# Designing a minibinder against a Thalassovita cytoskeletal protein

The target, a polymer-forming cytoskeletal protein from Thalassovita: MTSSAIPQTTPERKRSLIGEDVRITGSLTTRGILEFGGEIRGELTADTLVLTRTARVHGKIRARHLTIEGTLQGSAAALNLTLRPSAIVSADLTCERICIEPGAQIEGRIGKLAAYDLGIHASGSASV

The 64-residue starting binder: NNSRRRRIYMPFEIEFTDKNGNPRKITILVPEGEKLTIDLAKYPGDLVIRSQYPIVEEEEEEEQ

In silico complex, binder last:
């Protein structure tokens, strides 16, 4: 039974935008694309996350694709991690691949991503 | 002025353990416009990385 009667199995990937005037303490989670430009103390989770130039993150990030143009203090786990020239990162990073563009300021540890670092590791594998 | 070209390099100091288990410390100079790509599937251990102050190098035009 491949064509289930359930609604579309691929939810539309929504893009959320959080502007620079937003301050969050706690957790912000989406399954979609998030462009975050605010300040958060806590955790950010998204499929695709862009920390824009105004972003200030103090805590933990989990994403599959993470692009940083703003400030991160703490830790991040991502499959693909890109530090743009404006990035300021003081963090422990775990990833499969990191690209660092000149201008980016980085200090921290970079290690290999383990499956559990993304938490759920959405293993929508049909066999399991 | 266009007769004086500037090259900007971003140094990245990287500490890691090499294939033989020896600690290593290197500095990679990445020219502006390029990027440093690290594929962690190829490295057995953690890296400690620290960006350094940019190096501005003024290059004279190649002479004939």
């Amino acid at each position: 039974m491949t064509s289930s009667a359930i609604p579309q199995t691929t939810p539309e990937r929504k893009r959320s935008l959080i502007g620079e005037d937003v301050r969050i303490t706690g957790s912000l989670t989406t399954r979609g694309i998030l462009e975050f430009g605010g300040e958060i103390r806590g955790e950010l989770t998204a499929d695709t996350l862009v920390l824009t130039r105004t972003a200030r993150v103090h805590g933990k990030i989990r994403a599959r694709h993470l692009t940083i143009e703003g400030t991160l203090q703490g830790s991040a786990a991502a499959l693909n991690l890109t530090l743009r020239p404006s990035a300021i990162v003081s963090a422990d990073l775990t990833c499969e691949r990191i690209c660092i563009e000149p201008g980016a300021q980085i200090e921290g540890r970079i290690g290999k991503l383990a499956a559990y670092d993304l938490g759920i590791h959405a293993s929508g594998s049909a066999s399991v | 002025n266009n007769s004086r070209r500037r090259r900007i390099y971003m140094p990245f100091e990287i500490e890691f353990t090499d294939k033989n288990g020896n600690p290593r410390k290197i500095t990679i100079l990445v020219p502006e416009g390029e990027k440093l790509t690290i594929d962690l599937a190829k490295y057995p251990g953690d890296l400690v990385i620290r960006s350094q102050y940019p190096i501005v190098e003024e290059e004279e035009e190649e002479e004939q």

The site spans target residues C95 to K112, two stretches of strand joined by the loop E101–A104. The binder's third strand pairs with the backbone of target I98 and I100, and its fourth with I106, G108 and I110. Its first strand reaches toward the loop.

All structures here, and all verdicts on binding, are computed rather than measured. Each candidate is built from the current lead, initially the starting binder, and compared with it. Changes always refer to binder residues.

## 1. What does I49F do in the fourth strand?

Prediction: Affinity falls sharply, and the starting binder remains the lead. I49 rests against target I106 and I110 and makes a backbone hydrogen bond with G108. With phenylalanine, no reliable complex emerges, perhaps because a rigid ring cannot fit the space isoleucine fills.

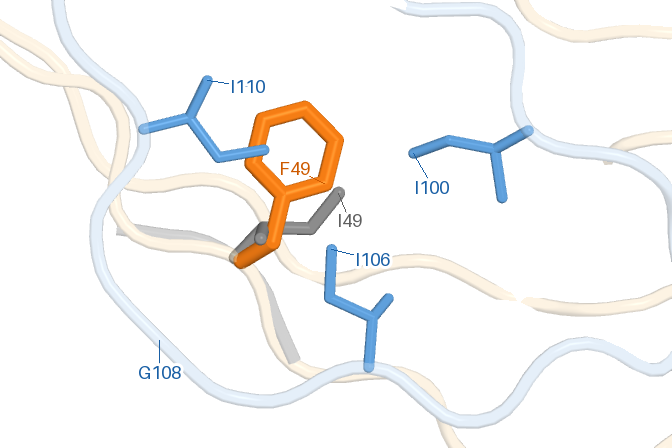
I49F near target I100, I106, G108 and I110, with the old side chain gray, the new one orange and target residues blue. In every panel, a dashed line is a polar contact in that particular model; some don't hold up in repeat predictions, and the text doesn't count them.

## 2. How do K35T and L47K fare together?

Prediction: The pair is expected to enhance affinity and becomes the current lead. In a binder loop, K35 touches target C99 and E101, whereas the shorter threonine touches C99 and I100. Position 47, in the fourth strand, keeps its backbone bond to target I110.

Elsewhere, binder P44 meets target K112, and binder R50 trades its salt bridge to E107 for simple contact. Neither change can be credited alone.

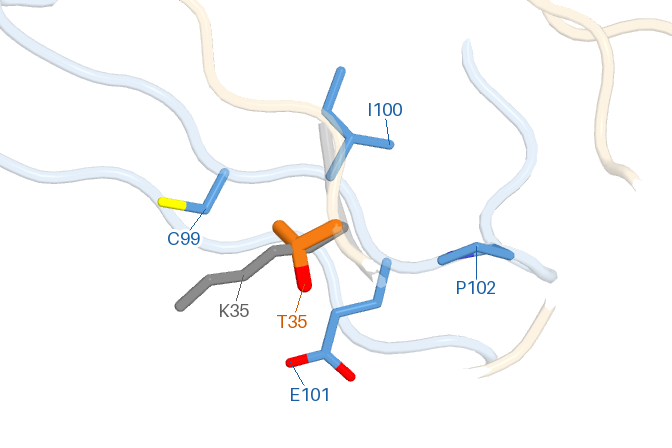
K35T beside target C99, I100, E101 and P102.

## 3. What happens with M10W and I49K?

Prediction: This candidate is predicted to bind far worse, with no dependable placement on the target. M10 normally lies against target P102 and G103, where tryptophan may be too large. Lysine at 49 would bring a charge between the hydrophobic target residues I106 and I110. Either could be responsible.

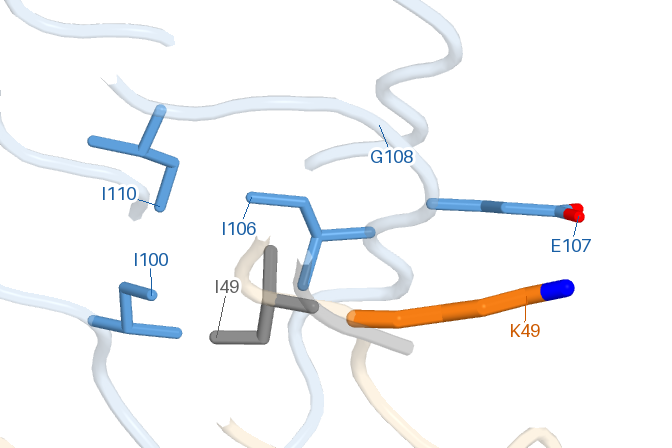
I49K overlaid on the earlier design's pose, with target I100, I106, G108 and I110.

## 4. What comes of D39R with K47Q?

Prediction: Expected affinity drops steeply, and the binding arrangement becomes uncertain. In the lead, third-strand D39 only grazes target E96, while K47 bonds to I110 through its backbone, as glutamine also could. Arginine might be repelled by nearby target R97, but the old contacts do not settle the cause.

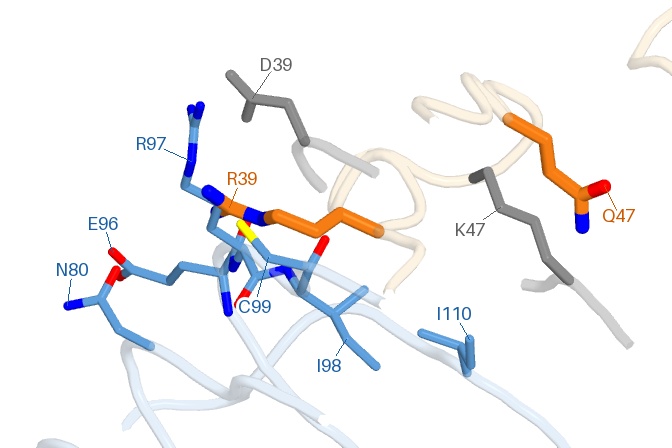
K47Q and D39R overlaid on the earlier design's pose, with target E96, R97 and I110.

## 5. How do P31W and K47Y affect binding?

Prediction: Affinity is essentially unchanged, so the lead stays. Second-strand position 31 only brushes target P102, as either proline or tryptophan. Y47 keeps the backbone bond to I110. Neither ring finds a new partner, which may explain the flat result.

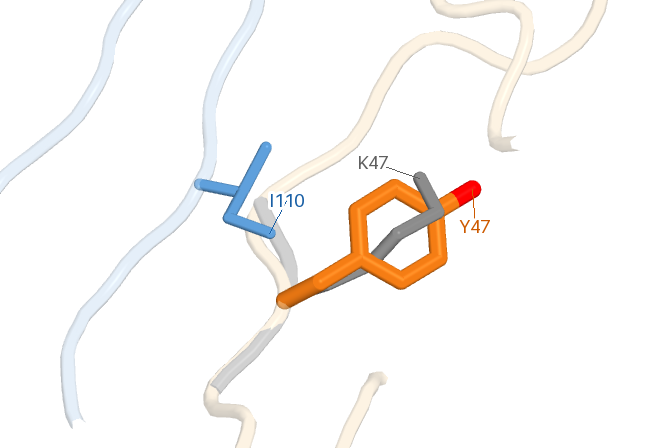
K47Y beside target I110.

## 6. What does M10F do at the target's loop?

Prediction: The candidate is predicted to bind better and takes over as lead. Like methionine, phenylalanine touches target P102 and G103. Since the partners are the same, the likely gain is in fit: a flat ring can lie snugly over proline and the exposed backbone of glycine.

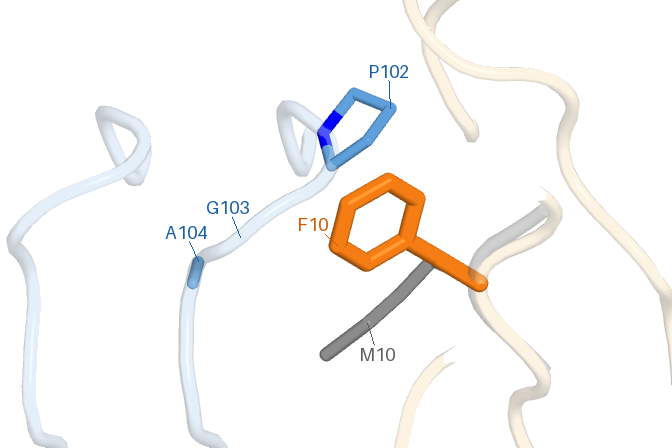
M10F against target P102, G103 and A104.

## 7. What is the effect of F12Y plus D39E?

Prediction: Affinity falls a long way, and no trustworthy complex forms. In the current lead, first-strand F12 contacts target I100 and I106, and D39 forms a salt bridge with target R97. One change adds a hydroxyl and the other lengthens an acid, and this candidate cannot separate their effects.

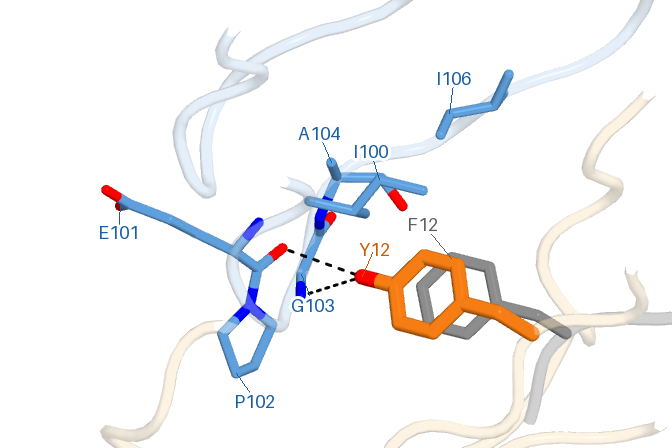
F12Y with target I100, G103, A104 and I106.

## 8. What does D39E do alone?

Prediction: By itself, D39E is expected to reduce affinity greatly, again leaving the binder without a convincing position. It is therefore enough to account for the previous result. Glutamate keeps the charge that pairs with target R97, so its extra length or different backbone preferences may be the trouble.

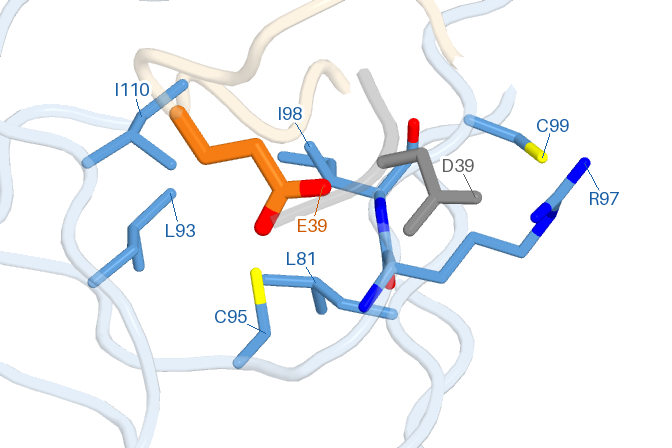
D39E overlaid on the earlier design's pose, with target C95, R97 and I98.

## 9. How does the binder respond to T35L and R50V?

Prediction: Modelled binding is much weaker, and the complex is poorly defined. T35 sits against target C99, while R50, in the current lead, both touches E107 and forms a salt bridge with it. Valine cannot make that charge pair and leucine may crowd the loop, but neither change is tested separately.

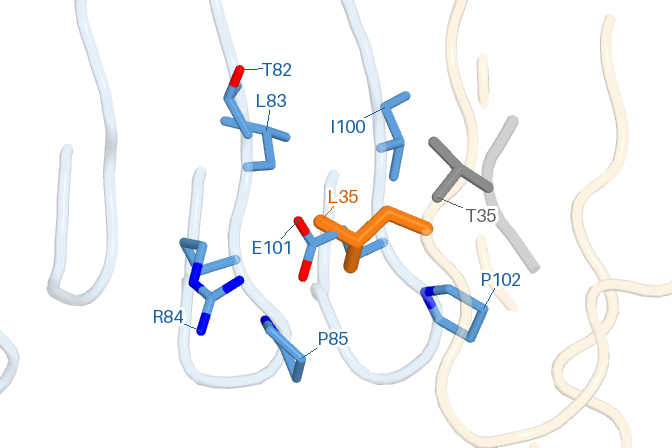
T35L overlaid on the earlier design's pose, with target I100, E101 and P102.

## 10. What follows from F10K and D46N?

Prediction: The pair is expected to reduce affinity substantially. K10 hydrogen-bonds to the backbone of target A104 but gives up the ring's contact with P102 and G103. Loop position 46 stays at the fringe of target I110–K112. Binder T35 gains contact with E101, and S51 loses Q105. The lost ring seems the likeliest cause.

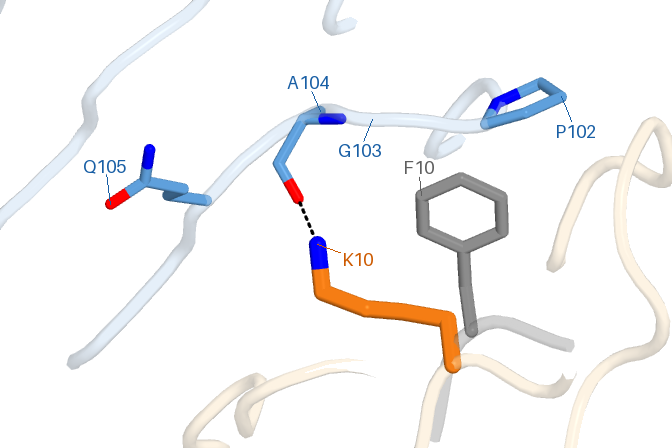
F10K near target P102, G103, A104 and Q105.

## 11. What does K47I bring?

Prediction: Affinity holds about level, and K47 stays. The backbone bond to target I110 persists, as it does with leucine and tyrosine, suggesting that the side chain matters little. Nearby contacts reshuffle: binder Y43 bonds to target K112 and D46 meets R109, while A41 loses its backbone bond to E96 and P44 leaves K112.

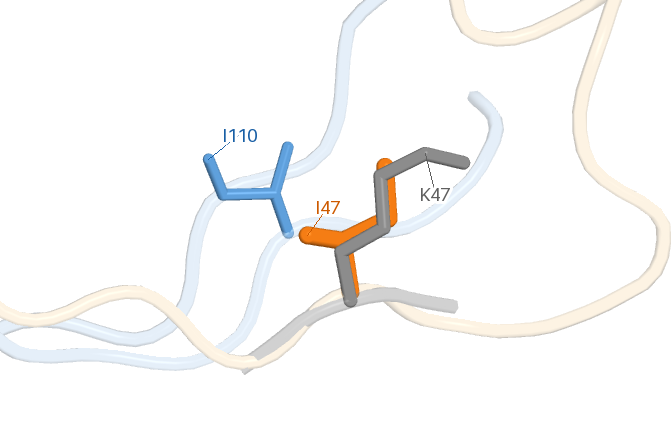
K47I beside target I110.

## 12. How does L40M compare?

Prediction: The candidate is predicted to bind about as well, and L40 is kept. Both side chains reach from a binder loop to target C95, E96 and I110–K112, and the backbone bond to E96 remains. Methionine, similarly sized and hydrophobic, appears to do the same job.

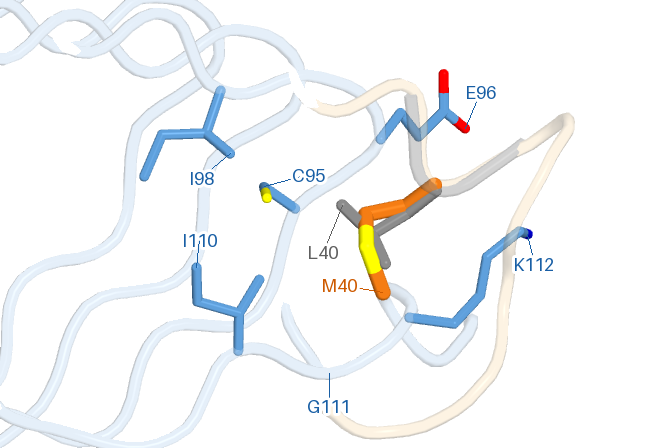
L40M among target C95, E96, I110, G111 and K112.

## 13. What does S51T do in the fourth strand?

Prediction: Affinity declines, so serine stays. Threonine preserves the contact with target Q105 and the hydrogen bonds to the backbone of I106. However, binder F12 loses contact with I106, so the added methyl group may disturb neighboring packing.

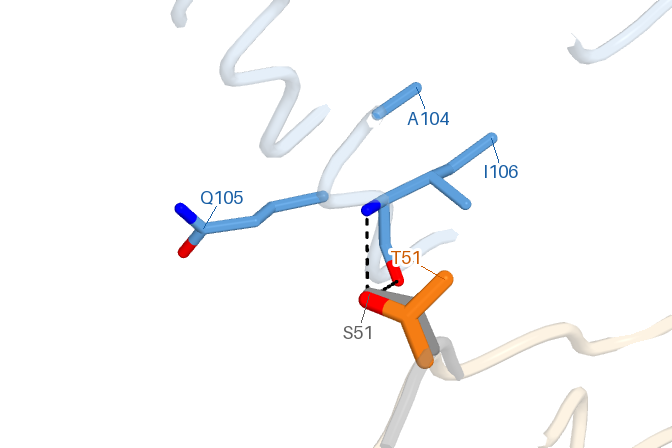
S51T next to target A104, Q105 and I106.

## 14. What about T37I in the third strand?

Prediction: Expected affinity stays much the same, and the lead is unchanged. Isoleucine, branched like threonine, lies against the same target residues, R97 and C99. The salt bridge from binder D39 to R97 disappears with no evident net cost, so losing that bridge probably does not explain D39E.

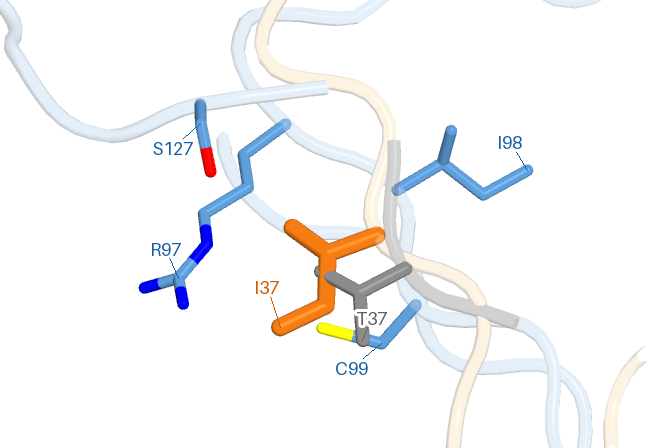
T37I against target R97, I98 and C99.

## 15. What happens when F12Y is paired with A41Q?

Prediction: Affinity rises, making this the new lead. Y12 keeps the ring's contacts with target I100 and I106 and adds hydrogen bonding to the backbone of G103 and A104. In a binder loop, Q41 rests against target E96 in place of alanine's backbone bond, and the D39–R97 salt bridge is lost.

The tyrosine hydroxyl is a plausible source of the gain, since loops often leave backbone groups free to bond. Still, A41Q may share the credit.

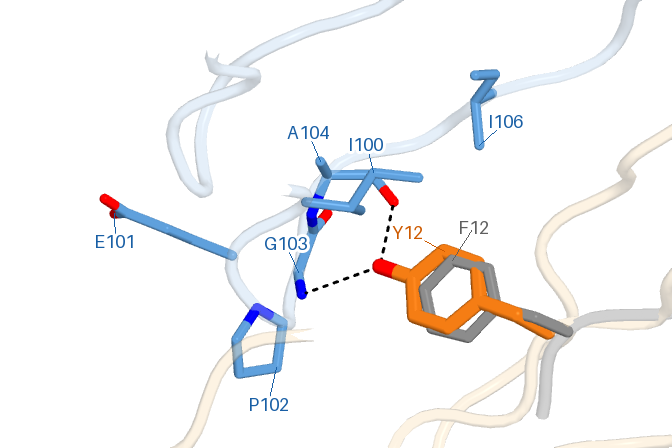
F12Y with target I100, G103, A104 and I106.

## 16. What do L40R and V48I do together?

Prediction: This candidate is predicted to bind far worse and is not kept. R40 retains the backbone bond to target E96 and touches E96 and K112, but loses C95, I110 and G111. Fourth-strand position 48 only skims target G108 and R109 either way.

Binder Q41 and P44 also lose their contacts, although D39 regains its bridge to R97. A charged side chain abandoning a largely hydrophobic patch is the probable cause.

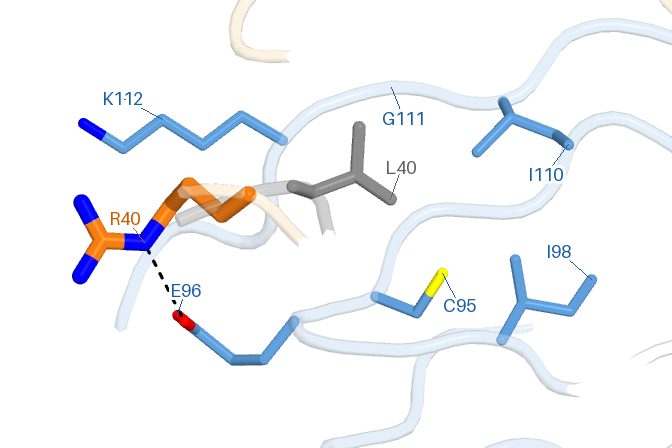
L40R with target C95, E96, I110, G111 and K112.

## What does this target want from a binder?

The best design is candidate 15, carrying M10F, F12Y, K35T, A41Q and L47K. It has a confidently modelled interface and is predicted to bind far better than the starting binder.

Its sequence: NNSRRRRIYFPYEIEFTDKNGNPRKITILVPEGETLTIDLQKYPGDKVIRSQYPIVEEEEEEEQ

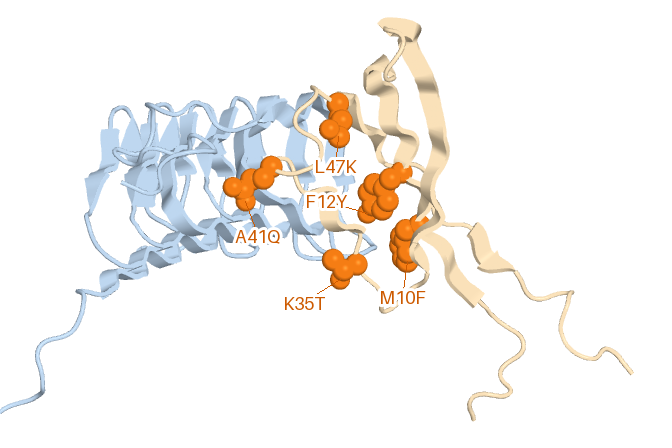
The final complex, with the target pale blue, the binder pale orange and side chains that differ from the start as orange spheres.

The predictions favor a binder that pairs with both target strands, through the backbones of binder L36, I38 and L40 on one side and K47, I49 and S51 on the other. Hydrophobic side chains fill in between: L36 and I38 against target I100 and I98, isoleucine at 49 against I106 and I110, and leucine or methionine at 40 near C95 and I110.

At the target's loop, they favor phenylalanine at binder position 10, over P102 and G103. Tyrosine at 12, tested successfully alongside Q41, combines hydrophobic contact with hydrogen bonding. Positions 31, 37 and 47 appear more forgiving.

The predictions argue against phenylalanine at 49, glutamate at 39 and threonine at 51. Positive charges at 10, 39, 40 and 49 also look best avoided, as does removing R50 opposite target E107, though that evidence comes only from paired changes.